# Nanobody variants against a Methanoplanus helix-turn-helix domain protein

Target sequence: MDEILIFGTLVKELRNQRDLSQEKLAAKTGLDRTFISLIENGKRNPTLLTLLKISGAFGLAPSELMLEFEKRLVEAEEKTPENTPGGKV

Starting nanobody (VHH): QVKLEESGGGLVQAGGSLRLSCAASGSVSSINWIGWFRQAPGKEREFVADIALRSGSTYYADSVKGRFTIYRDNYKNTVYLQMNSLKPEDTAVYYCNAFVFSEFKNYWGQGTQVTVSS

Folding the sequences together gives this model.
């Protein structure tokens, strides 16, 4: 499970839901467009301050963004195809 | 579910003004932001402006900054787009859009025509 990519995918999906380009999201967050691309592709671990900027740009409380992220982490964990005996103990 | 109804479109001379309205109904407490997009014939839909309902923060496309103002009614689930100094390039169908984060879903109105004659 790649938590950084799961977060980046969430950011990308939110941006697409608002029909925003990476450049427009960069403008709303005060971040570089390249930095947005790295985050969306799971190539950069965002700081707390970066999370606050991203949630603010989407009009979300940080808790709302993190709740959806947590939901996606749980969903990814439940869908892992590995046969893990420890999951039954 | 959220339902959006636009009004206020019409024909206006260049330099004139119009105010668009978007009335939201249904699960309106779930809406995180309301905004406006527009689509001219043969062009892709483009962002115009939005307002985050929790904070009141607004954002505008560069092409409309200083001319358009988005705001909401304190008593109604209605968002307005005041369009001043209109140009022929502003001619488009204007769509209201609402995003509900808990559903991860966009809602769209039917659109209202704005025509700016030269």
């Amino acid at each position: 499970m790649d938590e950084i990519l799961i977060f980046g995918t969430l950011v990308k999906e939110l941006r697409n839901q608002r029909d925003l380009s990476q450049e427009k999201l960069a403008a709303k967050t005060g971040l570089d467009r390249t930095f947005i691309s790295l985050i969306e592709n799971g190539k950069r671990n965002p700081t707390l301050l970066t999370l606050l900027k991203i949630s603010g740009a989407f009009g979300l409380a940080p808790s709302e963004l993190m709740l959806e992220f947590e939901k996606r982490l749980v969903e990814a964990e439940e869908k892992t195809p590995e046969n893990t005996p420890g999951g039954k103990v | 579910q959220v339902k959006l109804e636009e009004s206020g479109g019409g024909l206006v001379q260049a330099g004139g003004s119009l105010r668009l309205s978007c009335a939201a109904s249904g699960s309106v407490s779930s809406i995180n932001w309301i905004g406006w997009f527009r689509q001219a014939p043969g062009k892709e839909r483009e962002f115009v402006a939005d307002i985050a309902l929790r904070s009141g923060s607004t954002y505008y496309a560069d092409s409309v900054k200083g001319r358009f103002t988005i705001y909401r009614d304190n008593y109604k689930n209605t968002v307005y787009l005041q369009m001043n100094s209109l140009k022929p390039e502003d001619t488009a169908v204007y769509y209201c859009n609402a995003f509900v984060f808990s559903e991860f879903k966009n809602y769209w109105g039917q659109g209202t025509q704005v025509t700016v004659s030269s």

The site on this helix-turn-helix domain protein combines a hydrophobic patch (target L10, L14, F58, L60 and L65) with polar residues (target E13, Q17, R18, E64 and E68). Numbering is sequential along each chain and follows no antibody scheme. Structures and outcomes are computed rather than measured, with each swap judged by how a predictive model rates the interface.

The starting nanobody covers the patch with CDR3 residues F99, F101 and F104, while its N106 hydrogen-bonds to target Q17. In CDR1, W33 rests against target R18 and F58. In CDR2, D50 and R54 form salt bridges with target R18 and E64, respectively. All swaps are made in the reference, the best nanobody so far.

## 1. Positions 33, 101 and 104

A mutant with W to Y at position 33, F to Y at position 101 and F to L at position 104 scores far below the starting reference. The original rings all meet the target's hydrophobic patch, and the mutant cannot be placed reliably. Reduced nonpolar coverage may contribute, but no swap is isolated.

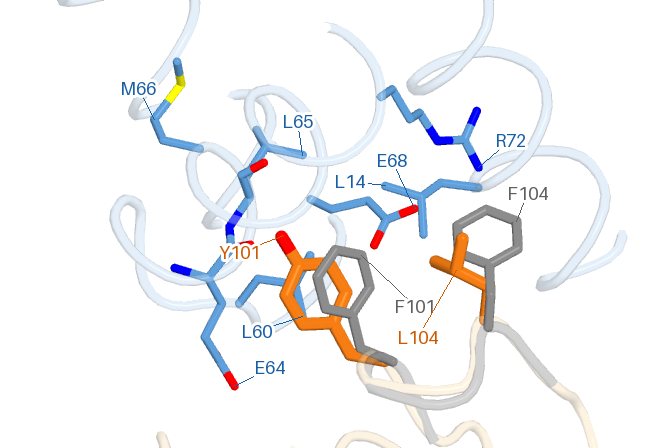
Swaps F101Y and F104L (old side chains gray, new orange) are overlaid on the reference pose near target L14, L60 and E68 (blue). The close-ups each come from a single predicted structure, whose polar contacts are dashed; the text counts only contacts that most of the models share.

## 2. Positions 59, 101 and 106

Combining Y to W at position 59, F to W at position 101 and N to S at position 106 greatly underperforms in silico. In the reference, Y59 grazes target K24, F101 lies among target leucines and N106 bonds to target Q17. No dependable pose emerges, so crowding at 101 and a lost hydrogen bond are only possibilities.

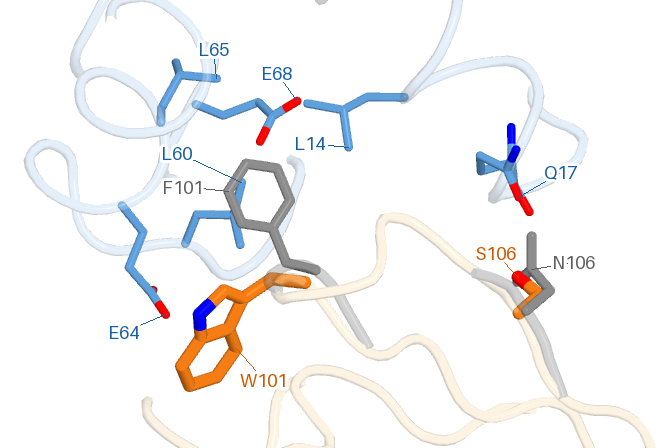
Swaps F101W and N106S are overlaid on the reference pose near target L14, Q17 and L60.

## 3. Position 103

With E to S at position 103, the mutant scores below the reference. CDR3 residue E103 has no persistent target partner, so contacts do not explain the decline or the mutant's uncertain placement.

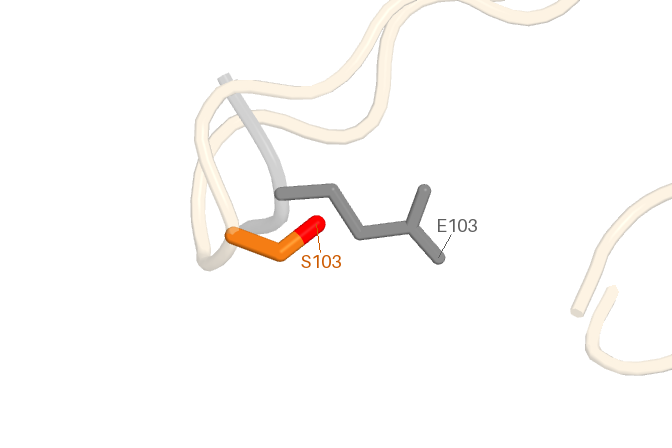
Swap E103S appears with no target residue nearby.

## 4. Positions 52, 55 and 101

Together, A to T at position 52, S to D at position 55 and F to I at position 101 score far above the reference, and all three carry forward. Both CDR2 positions previously lacked lasting contacts. Now T52 hydrogen-bonds to target R18 and meets target G59, which binder D55 also brushes.

The smaller I101 retains target L14, L60 and E68, while binder R54 trades its salt bridge for contact with target L60 and A61. Closer CDR2 engagement and a better CDR3 fit could each contribute.

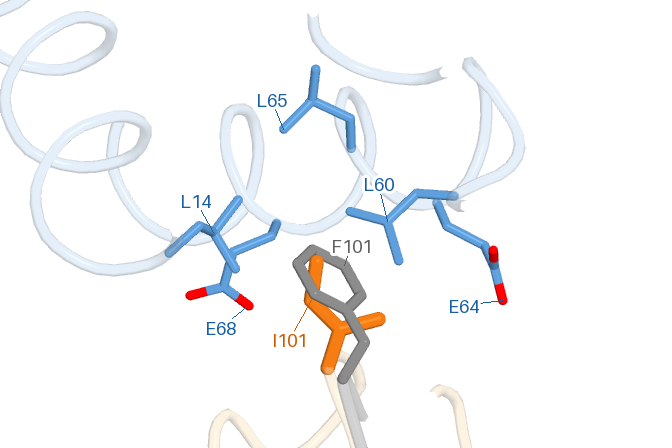
Swap F101I is shown among target L14, L60 and E68.

## 5. Position 52

The swap of T to N at position 52 underperforms the new reference in silico. The hydrogen bond to target R18 gives way to one with the backbone of target G59. Binder I101 also loses target L14, and binder F104 loses target Q17, suggesting that the amide shifts how CDR3 sits.

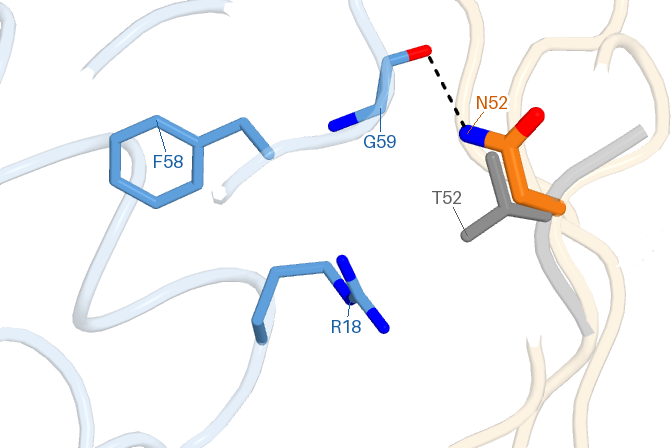
Swap T52N appears beside target R18, F58 and G59.

## 6. Position 101

Changing I to H at position 101 gives a mutant that scores far below the reference. Isoleucine contacts target L14, L60 and E68, whereas histidine yields no reliable pose. A polar imidazole probably suits these leucines poorly.

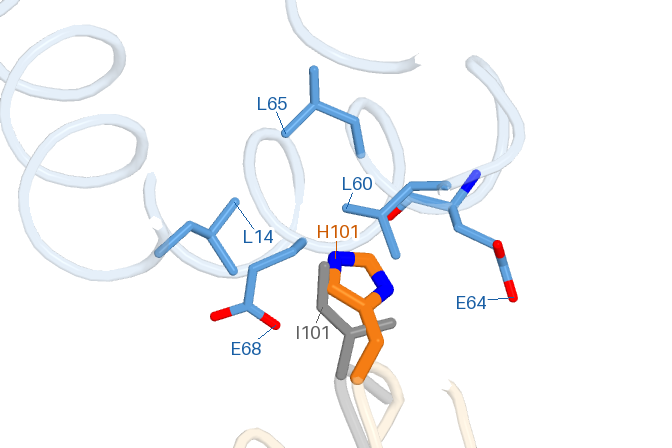
Swap I101H is overlaid on the reference pose near target L14, L60 and E68.

## 7. Position 100

The mutant with V to L at position 100 outperforms the reference in silico and replaces it. Neither CDR3 side chain consistently touches the target. Binder R54 gains target G59 and binder F104 loses target Q17, so the benefit may come indirectly through loop shape.

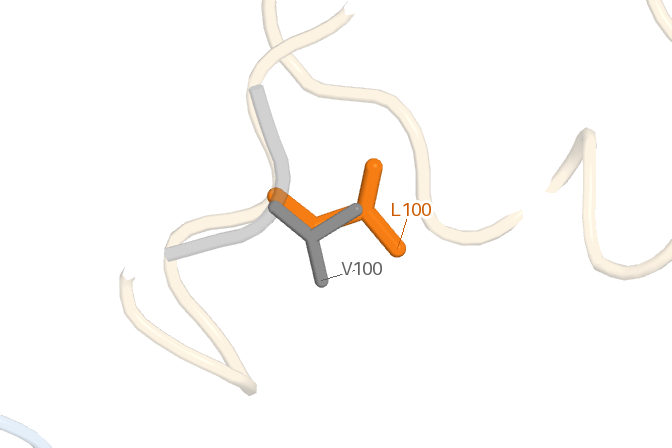
Swap V100L is shown with no target residue in range.

## 8. Position 104

The swap of F to Y at position 104 scores far below the reference. Tyrosine keeps target L14 and E68 and hydrogen-bonds to target E13, but loses target L10. The new bond apparently fails to repay the lost nonpolar contact or the cost of burying a hydroxyl.

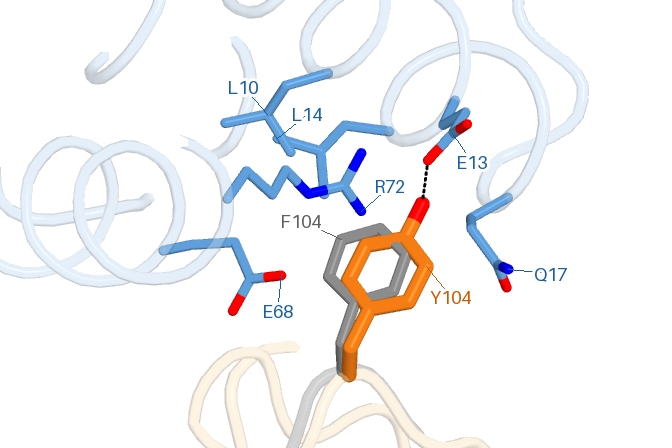
Swap F104Y appears among target L10, E13, L14 and E68.

## 9. Position 50

With D to G at position 50, the mutant underperforms heavily in silico. Glycine removes the carboxylate that pairs with target R18, and the docking becomes uncertain. The salt bridge is probably an anchor, although added backbone flexibility could also matter.

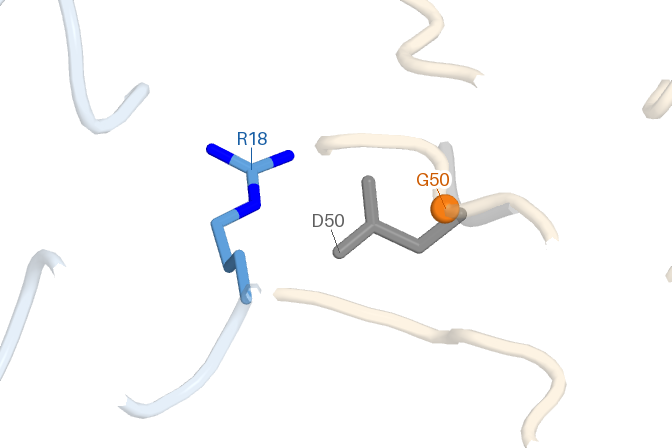
Swap D50G is overlaid on the reference pose beside target R18.

## 10. Position 101

Repeated with binder L100 present, I to H at position 101 again scores far below the reference. Isoleucine here meets target L14, L60, E64 and E68, while the mutant has no trustworthy placement. This supports a preference for a nonpolar side chain, despite the nearby glutamates.

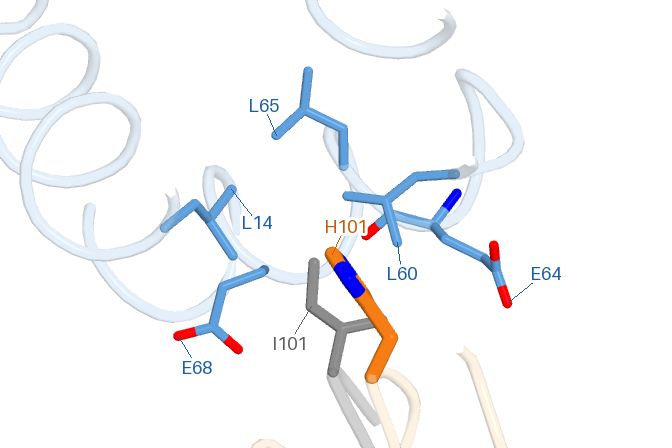
Swap I101H is overlaid on the reference pose among target L14, L60, E64 and E68.

## 11. Position 59

The swap of Y to F at position 59 scores about level with the reference, which stays. This CDR2 ring keeps target L20 and exchanges target K24 for R18, while binder R54 loses target G59. The hydroxyl seems dispensable.

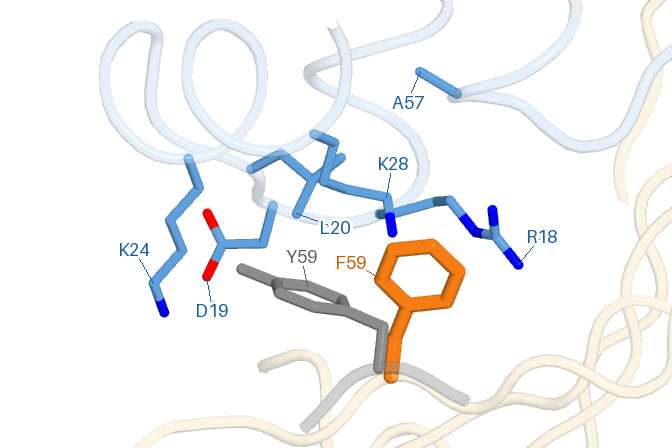
Swap Y59F appears near target R18, L20 and K24.

## 12. Positions 52, 59 and 101

A mutant carrying T to M at position 52, Y to F at position 59 and I to V at position 101 greatly underperforms in silico. M52 touches target R18, F58 and G59 but lacks threonine's hydrogen bond. F59 retains only target L20, and V101 only target L60. Since F59 alone is neutral, the likelier causes are methionine's bulk, valine's shorter reach or both.

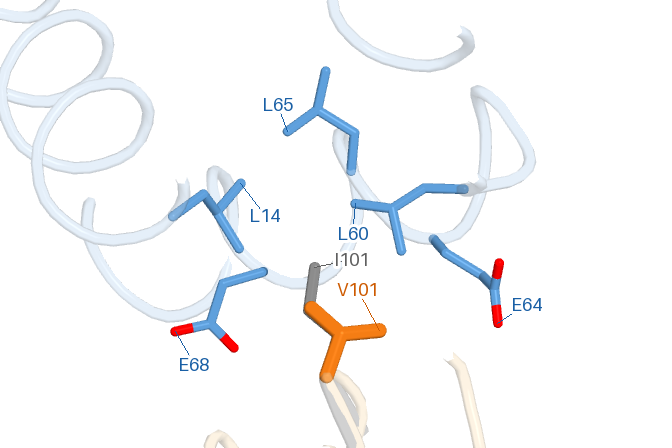
Swap I101V is shown with target L14, L60, E64 and E68.

## 13. Position 59

With Y to W at position 59, the mutant roughly matches the reference and is not retained. The indole keeps target L20 and reaches target R18 and K28 instead of K24. This position appears to accept aromatic rings of different sizes.

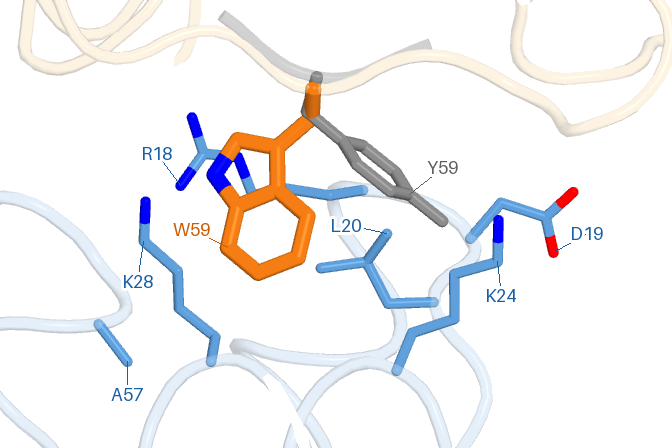
Swap Y59W appears near target R18, L20, K24 and K28.

## 14. Positions 33, 50 and 99

The combination of W to F at position 33, D to N at position 50 and F to I at position 99 scores far below the reference. It removes the hydrogen-bond donor to the backbone of target F58, the charge facing target R18 and the ring against target L14 and Q17. The pose is unresolved, and any of these losses could be responsible.

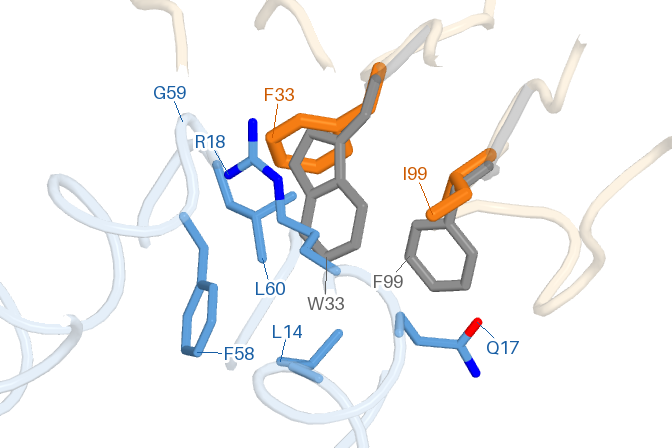
Swaps W33F and F99I are overlaid on the reference pose near target L14, Q17, R18 and F58.

## 15. Position 53

The swap of L to S at position 53 scores above the reference and carries forward. Neither CDR2 residue holds a target contact. Binder Y59 shifts from target K24 to R18, and binder T52 loses its hydrogen bond to that arginine, so this bond appears nonessential. The contacts offer no clear reason for the gain.

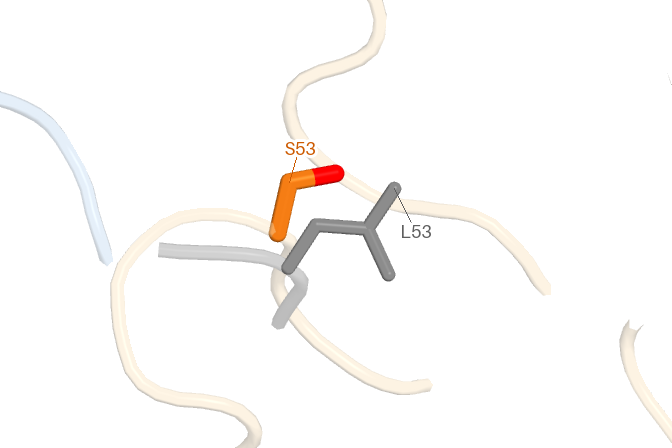
Swap L53S appears with no target residue nearby.

## 16. Position 99

The mutant with F to A at position 99 underperforms by a wide margin in silico. Phenylalanine lies against target L14 and Q17, and without it the nanobody has no reliable placement. A methyl group is probably too small to cover that surface.

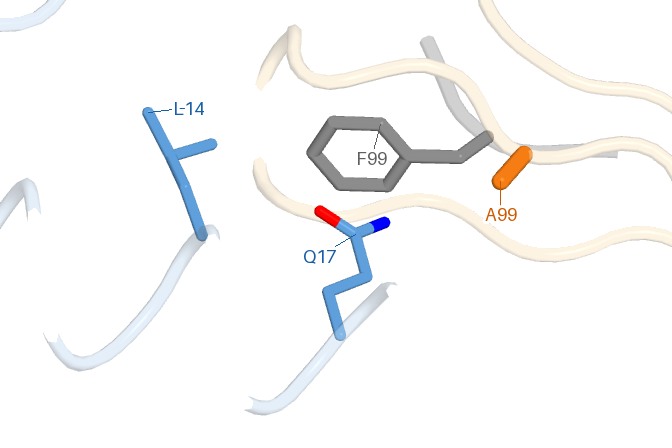
Swap F99A is overlaid on the reference pose beside target L14 and Q17.

## 17. Positions 31, 100 and 103

Combining I to L at position 31, L to V at position 100 and E to L at position 103 scores below the reference. These CDR1 and CDR3 positions lack stable target contacts before and after. Undoing the favorable swap at 100 may contribute, but the effects are not separated.

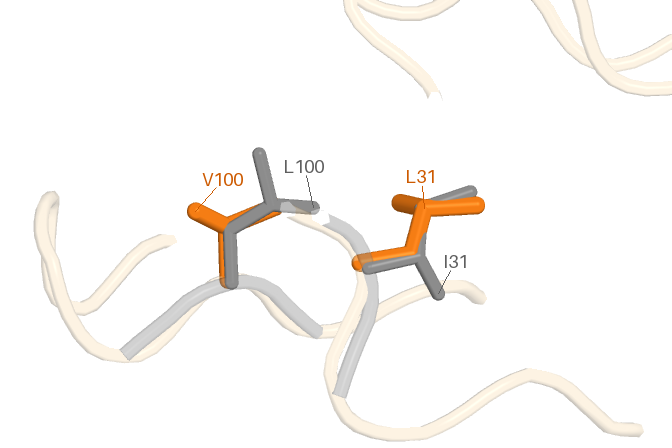
Swaps I31L and L100V are shown with no target residue in range.

## The best design and what the target favors

Mutant 15 is the best design and scores far above the start, with a confidently predicted interface. It carries T52, S53, D55, L100 and I101.

Final sequence: QVKLEESGGGLVQAGGSLRLSCAASGSVSSINWIGWFRQAPGKEREFVADITSRDGSTYYADSVKGRFTIYRDNYKNTVYLQMNSLKPEDTAVYYCNAFLISEFKNYWGQGTQVTVSS

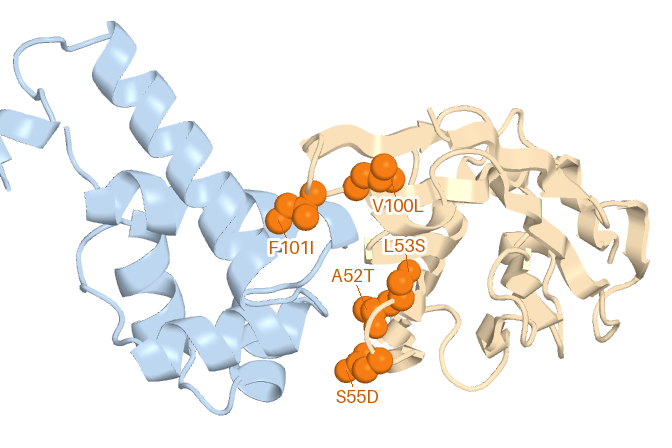
The final complex shows the target in pale blue and the binder in pale orange, with changed side chains as orange spheres.

The predictions favor nonpolar CDR3 side chains over the target's leucines: phenylalanine at 99 and 104, and isoleucine at 101. Around target R18, they favor an acidic binder D50 alongside W33, whose indole also bonds to the backbone of target F58. Threonine is preferred to asparagine at binder position 52, while position 59 accepts any of the three aromatic residues tested. Binder L100 and S53 help without steady target contact.

Modelled polar links complete the interface, joining binder N32, D62, N106 and the S102 backbone to target E64, K24, Q17 and K71, respectively, though none is tested alone. The predictions argue against adding polarity at binder positions 101 and 104, truncating the ring at 99 or removing the acidic side chain at 50.